# A minibinder against a DUF2442 domain protein

The target was a DUF2442 domain-containing protein from Pseudomonadota.

Target sequence: MAIQATVTTVYGEERLLYIRLNNMETSNHGVTSQAKFRGFLSMEAYDNKNHFMWEQDIEFIADVSQPLWPQAYEALKAEADLTDAVDLMD

Starting binder: MKVRVRIVVEDIETGEKKEFVFTSEDEDELLEFLSNLNFEYLKDEFPELKELLKSPDTTIRIDIEDL

Predicted structure:
Amino acid sequence: MAIQATVTTVYGEERLLYIRLNNMETSNHGVTSQAKFRGFLSMEAYDNKNHFMWEQDIEFIADVSQPLWPQAYEALKAEADLTDAVDLMD
Amino acid sequence: MKVRVRIVVEDIETGEKKEFVFTSEDEDELLEFLSNLNFEYLKDEFPELKELLKSPDTTIRIDIEDL
């Protein structure tokens, strides 16, 4: 699971990146949840273990009765900064 | 590509934690696993987590580690 979106890289350049969820943490009740996303030049760059060029932490409320990993991606897309986000089937 | 997923369940008050590491030669397999992972799945697959998952102070951390 991944998304493609235009972000400002750590080098200050606007680029369309391949963004993946790196890690997440949620409490037993889902109230204090956080996720770390990392952006790579492409899926190939990720597969080749190249360094990410963008990173963002988000906080969100999770429903622990539902799959956790997809909820983090939905929360990222709900942050208004990713105007051109497109889901990638991987 | 070999991919590793690490799941850590920890009660932050007592410091008790359990750690599970999963690897696959097929990343799509691990992503499918993560797409279906919730608390009921963890309780069913890992009975030792039942008591930890009852505690209101328990956190679950999930990391993807590339190998």

All structures and effects on binding described here were computed, and none was measured in an experiment.

## The C-terminus and the loop before the second helix

The first mutant had methionine in place of the binder's Leu67, whose backbone hydrogen-bonded to the target's Lys49. Predicted binding was essentially unchanged. Methionine kept the bond, as one might expect of a main-chain contact, and the binder's Pro56 gained a backbone hydrogen bond to target His29. The starting design remained the parent.

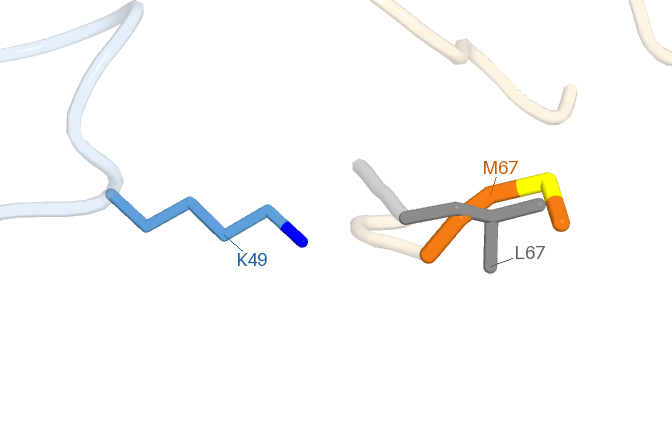
Methionine in place of Leu67 beside target Lys49, with the old side chain gray, the new one orange and the target blue. Dashes in these pictures mark polar contacts in a single prediction; the discussion ignores those that don't recur across predictions.

Next came glutamate in place of Asn38 and valine in place of Phe39. The binder's asparagine had lain against the target's Ser65 and Gln66, hydrogen-bonding to the Ser65 backbone. The phenylalanine had covered target Thr26, Asn28, Val64 and Leu68, with a main-chain bond to Val64. The mutant came out level in the prediction and was not kept. Glu38 rested on target Gln66 and Pro67, while the small valine only grazed its surroundings. The contacts did not explain why these losses cost so little.

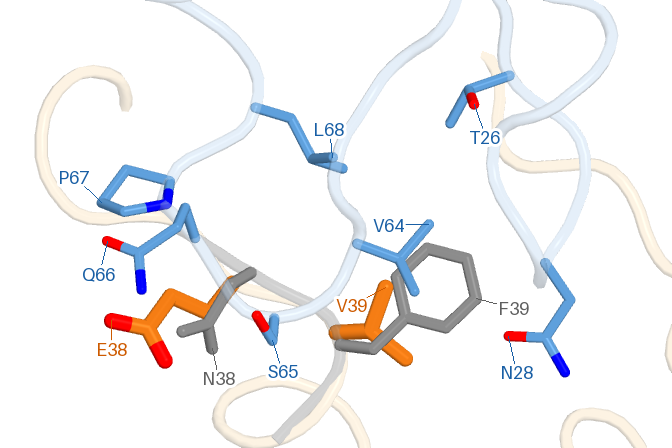
Glutamate and valine in place of Asn38 and Phe39, with target Thr26, Asn28 and Val64 through Leu68.

## The ends of the third strand

Another mutant carried valine in place of Thr58 and valine in place of Asp66. Thr58 had paired its backbone with the target's Asn28, and Asp66 had only brushed target Tyr46 and Lys49. The modelled interface improved, and this became the parent.

Val58 kept the pairing and added a backbone hydrogen bond to Asn28. Val66 settled against target Tyr46, Asp47 and Lys49, although binder Leu67 lost its bond to Lys49. Valine suits a strand, and at position 66 it probably offered the tyrosine a better surface while removing a negative charge near Asp47. Since the substitutions came together, neither could be credited alone.

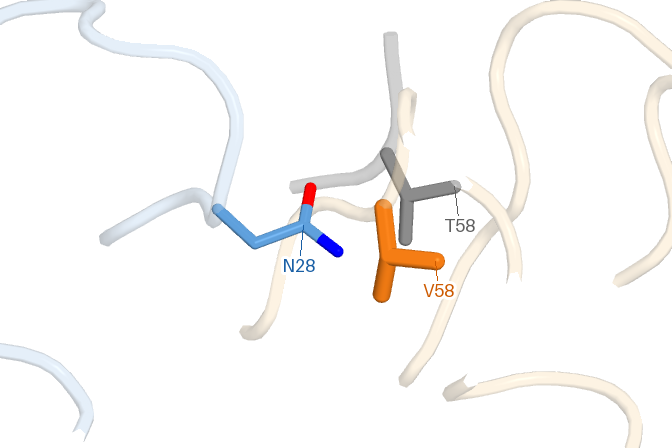
Valine in place of Thr58, with target Asn28.

Methionine in place of Leu67 was then tried on the new parent, where the leucine made only glancing contact with target Lys49. The prediction hardly moved, and leucine stayed. Met67 restored the backbone hydrogen bond to Lys49, suggesting that this terminal contact was worth little.

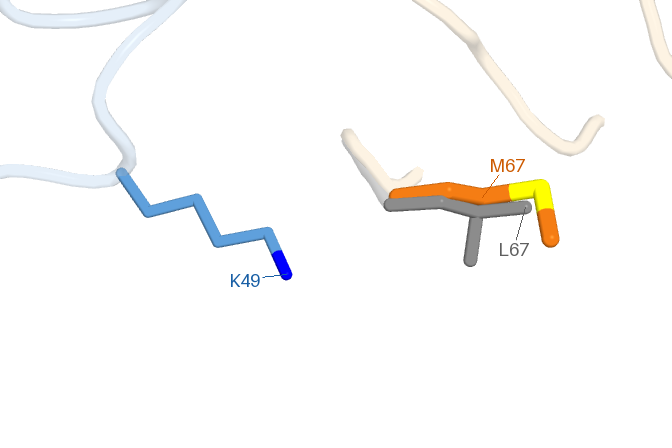
Methionine in place of Leu67, with target Lys49.

## The first helix and the middle of the third strand

The following mutant had tyrosine in place of Leu30, a residue of the binder's first helix that just reached the target's Arg20. It came out neither ahead nor behind in the prediction, and the parent stood. Tyr30 hydrogen-bonded to Arg20, but binder Phe39 lost its main-chain bond to target Val64 and its packing against Leu68. The gain and losses may have cancelled.

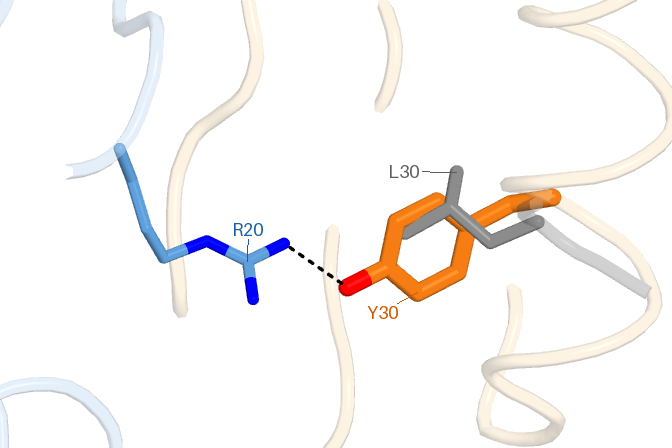
Tyrosine in place of Leu30, with target Arg20.

Leucine in place of Ile62 altered a binder residue that paired its backbone with target Met24 and laid its side chain against Met24 and Trp69. Predicted binding was weaker, so isoleucine was retained. Leucine made the same contacts, and binder Ile64 even gained one with target Leu21, so the contacts alone gave no explanation. Possibly isoleucine's branch at the beta carbon held the strand in shape better.

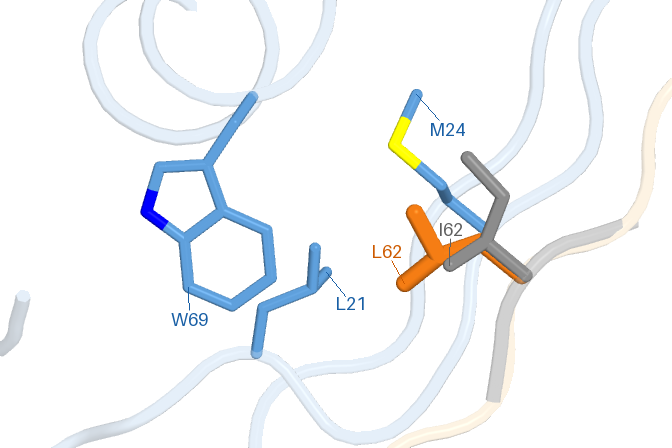
Leucine in place of Ile62, with target Leu21, Met24 and Trp69.

Methionine in place of Ile62 changed the same side chain, lying against target Met24 and Trp69. This substitution was also predicted to weaken binding and was dropped. Met62 held on to Met24 but lost Trp69, and binder Glu27 lost a salt bridge to target Arg20. Both replacements were hydrophobic but lacked the beta branch, which suggested that shape mattered here as well as hydrophobicity.

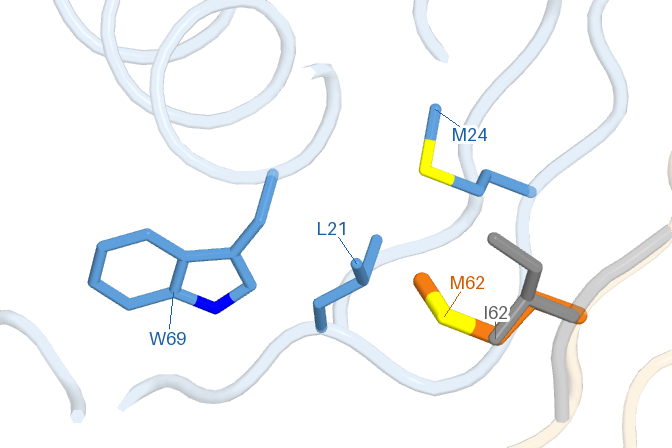
Methionine in place of Ile62, with target Leu21, Met24 and Trp69.

Glutamate in place of Leu31 was combined with valine in place of Ile60. Leu31 had rested on the target's Met1, and Ile60 had paired its backbone with target Thr26. Predicted binding stayed about the same, and neither was carried forward. Glu31 still touched that methionine and added a hydrogen bond to its backbone, while Val60 preserved the pairing. Elsewhere in the binder, Phe39 gained contact with target Thr26 and Ile62 lost its packing on Met24. It looked like an even exchange.

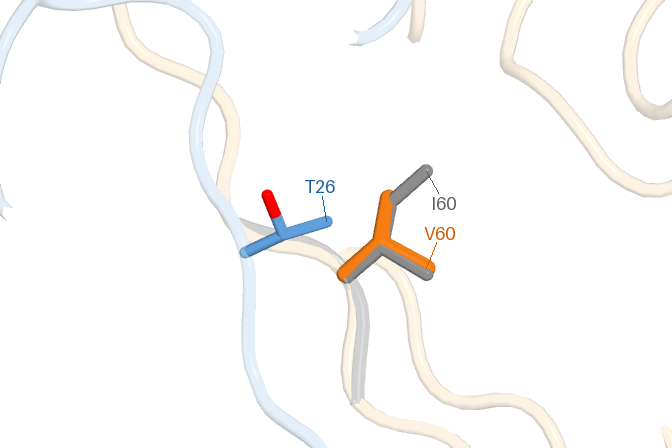
Valine in place of Ile60, with target Thr26.

## Around the target's Trp69 and Asn28

The next substitution was glutamate in place of Leu34, which had leaned from the binder's first helix onto target Trp69. The mutant was predicted to bind more tightly and took over as the parent.

Glu34 still lay against Trp69, but now hydrogen-bonded to it as well. It also formed a salt bridge with target Arg20, touched the target's Met1 and hydrogen-bonded to that residue's backbone. The site probably suited glutamate because its methylenes could cover the ring while its carboxylate met the surrounding donors. Binder Val5 and Leu37 closed onto Trp69 too, and Thr59 hydrogen-bonded to target His29. In exchange, binder Glu27 gave up its bridge to Arg20, and Phe39 and Ile62 lost packing on target Leu68 and Met24, respectively.

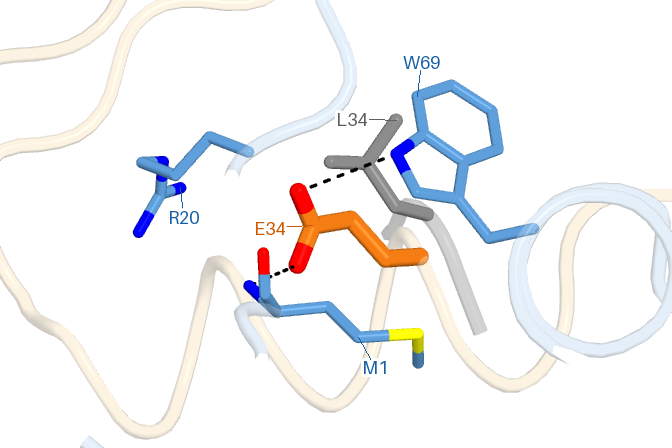
Glutamate in place of Leu34, with target Met1, Arg20 and Trp69.

Asparagine in place of Asp57 removed a charge from a binder loop that skimmed the target's Asn28 and His29. It made no appreciable difference to predicted binding and was not adopted. Asn57 was just as peripheral, presumably too loosely engaged for the charge to matter.

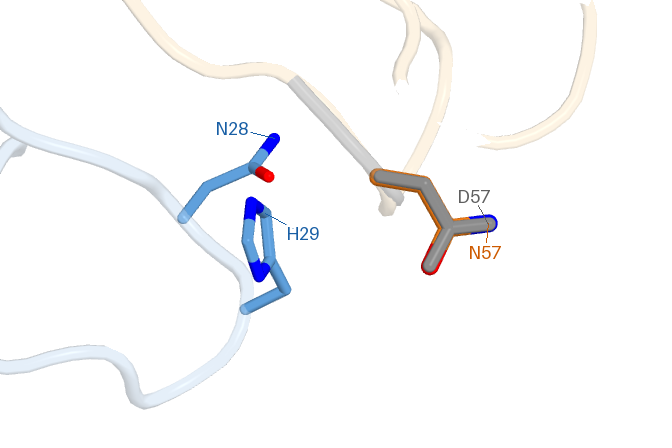
Asparagine in place of Asp57, with target Asn28 and His29.

Valine in place of Ile64 shortened a binder residue that touched target Leu21 and Trp69 and paired its backbone with Asn22. The modelled interface was about as good as the parent's, which was kept. Val64 lost the side-chain contacts but preserved the pairing, so the main chain may have been the more important part here.

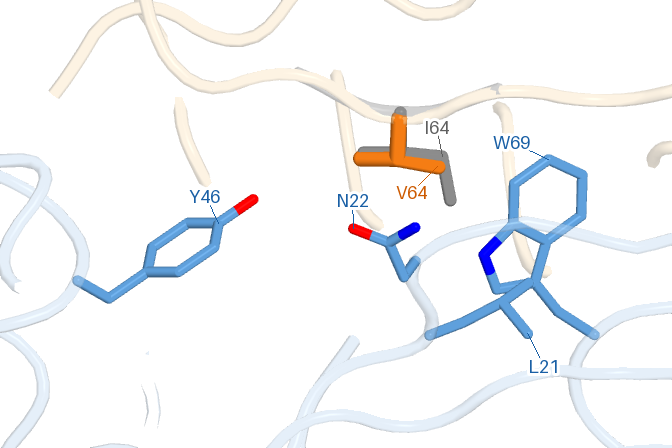
Valine in place of Ile64, with target Leu21, Asn22, Tyr46 and Trp69.

One mutant returned to two starting residues, with leucine in place of Glu34 and aspartate in place of Val66. Glu34 had engaged the target's Met1, Arg20 and Trp69, while Val66 had sat against its Tyr46, Asp47 and Lys49. The modelled interface deteriorated sharply, and the parent was retained.

Leu34 kept only the packing on Trp69, from which binder Val5 and Leu37 withdrew. Asp66 hydrogen-bonded to Tyr46 but lost the valine's packing. A few contacts returned elsewhere, evidently without compensating. Losing the polar network of Glu34 probably explained part of the drop, given its earlier effect alone. Losing Val66 may have added to it, but that share was not isolated.

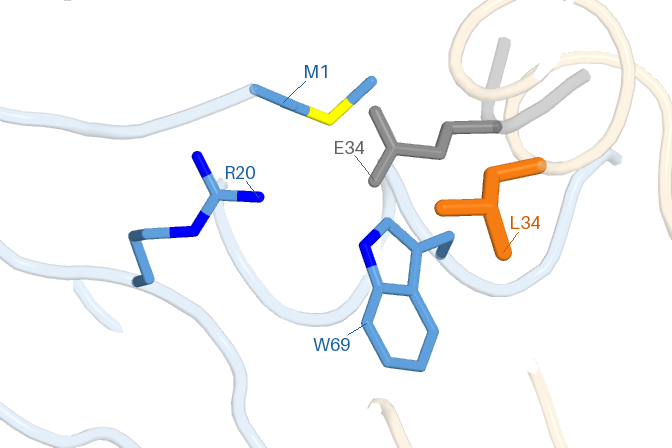
Leucine in place of Glu34, with target Met1, Arg20 and Trp69.

## Along the rim of the interface

Serine in place of Asn38 trimmed the binder side chain that lay against target Ser65 and Gln66 and hydrogen-bonded to the Ser65 backbone. Predicted binding held steady, and asparagine stayed. Ser38 touched only Gln66, but binder Glu40 picked up Ser65, and Phe39 regained target Leu68. The neighbours may have made up the difference. Like Glu38 earlier, serine suggested that the hydrogen bond was dispensable.

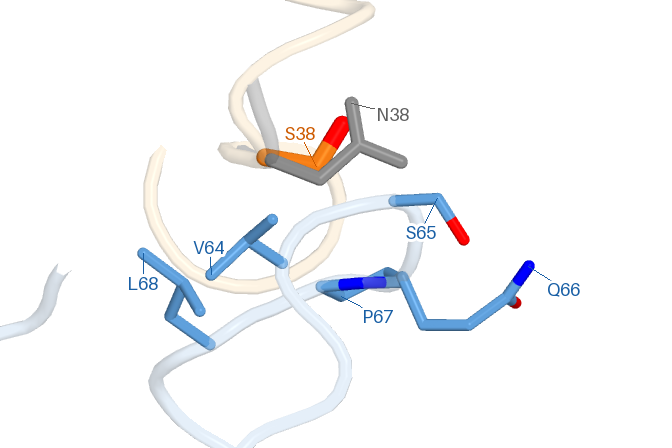
Serine in place of Asn38, with target Val64 through Leu68.

Isoleucine in place of Leu37 came with alanine in place of Asp63. Leu37 had shared a main-chain bond with target Leu68 and touched Trp69, whereas Asp63 had scarcely reached target Asn22 and Asn23. The mutant came out behind in the prediction and was set aside. Both new residues reproduced the old contacts, but their surroundings shifted. Binder Val5 left Trp69, Asn38 traded packing on target Ser65 for Leu68, and Phe39 lost its main-chain bond to target Val64. The branched isoleucine may have distorted this loop, though the alanine could equally have contributed.

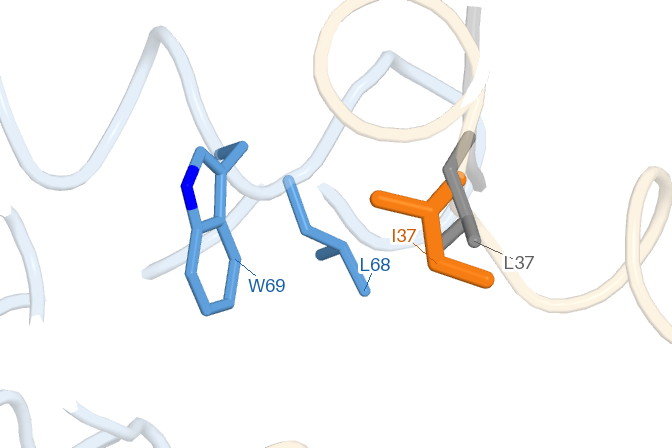
Isoleucine in place of Leu37, with target Leu68 and Trp69.

Glutamine in place of Arg61 was paired with serine in place of Asp63. Arg61 had lain against the target's Glu25, with Asp63 at the fringe of its Asn22 and Asn23. This design was predicted to bind more weakly than the parent and went no further. Gln61 touched and hydrogen-bonded to Glu25, and Ser63 rested on Asn23. However, binder Val5, Phe39 and Ile60 lost packing on target Trp69, Ser27 and Thr26, respectively, and binder Glu27 approached the like-charged target Asp47. Removing a positive charge beside Glu25 was a plausible cost, but so was losing Asp63, which the preceding mutant had also replaced.

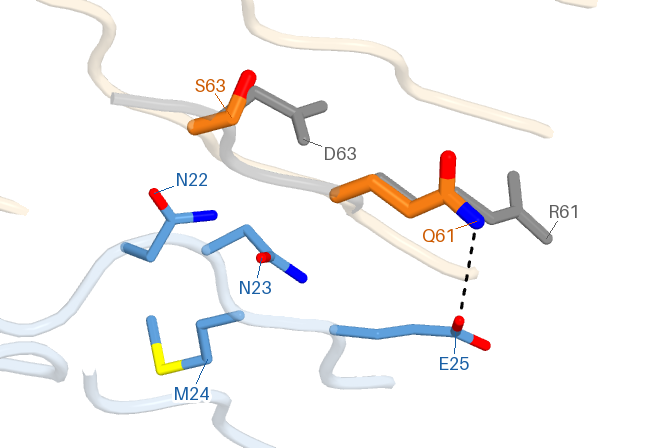
Glutamine and serine in place of Arg61 and Asp63, with target Asn22 through Glu25.

Glutamate in place of Leu31 was tried again, now with asparagine in place of Asp57. The leucine had touched the target's Met1, and the aspartate had grazed its Asn28 and His29. The prediction showed no real change, so the parent stood. Glu31 exchanged packing on that methionine for a hydrogen bond to its backbone, apparently a fair trade, and Asn57 remained marginal.

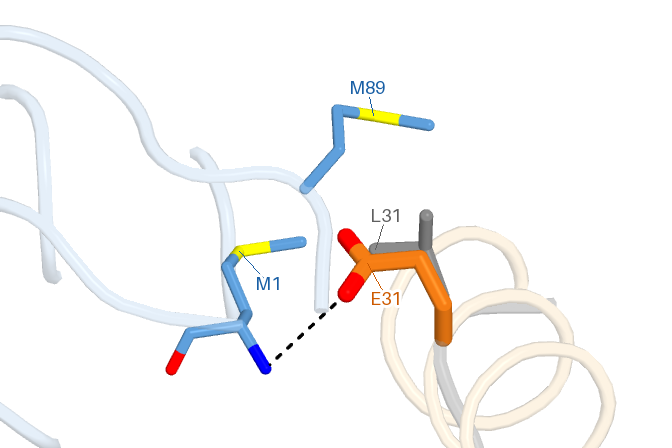
Glutamate in place of Leu31, with target Met1 and Met89.

## What the predictions favor

The best design overall carried glutamate in place of Leu34, valine in place of Thr58 and valine in place of Asp66. It came out far ahead of the starting binder in the prediction, with a confidently modelled interface.

Final binder: MKVRVRIVVEDIETGEKKEFVFTSEDEDELLEFESNLNFEYLKDEFPELKELLKSPDVTIRIDIEVL

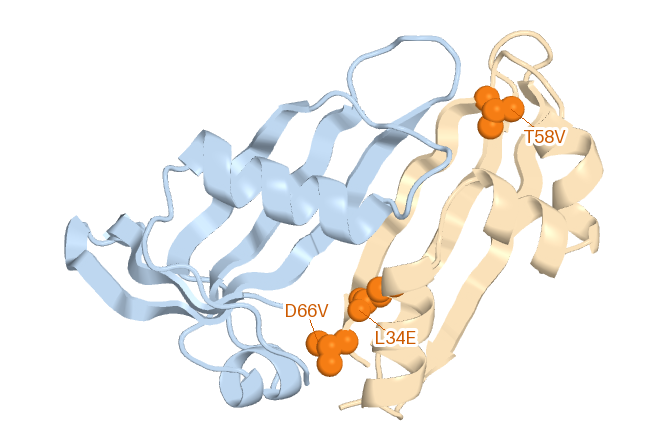
The whole final complex, with the target pale blue, the binder pale orange and the side chains that differ from the start as orange spheres.

The predictions favored a binder that paired its third strand, through positions 58, 60, 62 and 64, with the target's Asn28, Thr26, Met24 and Asn22. Beta-branched hydrophobic residues suited these positions, with isoleucine preferred at 62 and valine tolerated at 60 and 64. The valines at 58 and 66 were favored as a pair, the latter lying against target Tyr46, Asp47 and Lys49.

Target Trp69 was the centre of the side-chain contacts, surrounded by binder Val5, Glu34, Leu37, Ile62 and Ile64. The clearest single preference was for glutamate at 34, where it could both cover the tryptophan and make polar bonds to it, to Arg20 and to the target's N-terminal backbone. Binder positions 30, 31, 38, 39, 57 and 67 tolerated the substitutions tried, and new hydrogen bonds there brought no predicted gain.

The changes to avoid, by these predictions, were leucine or methionine at 62 and a return to leucine at 34, especially alongside aspartate at 66. Leu37, Arg61 and Asp63 were safest left alone, although their separate contributions remained unresolved.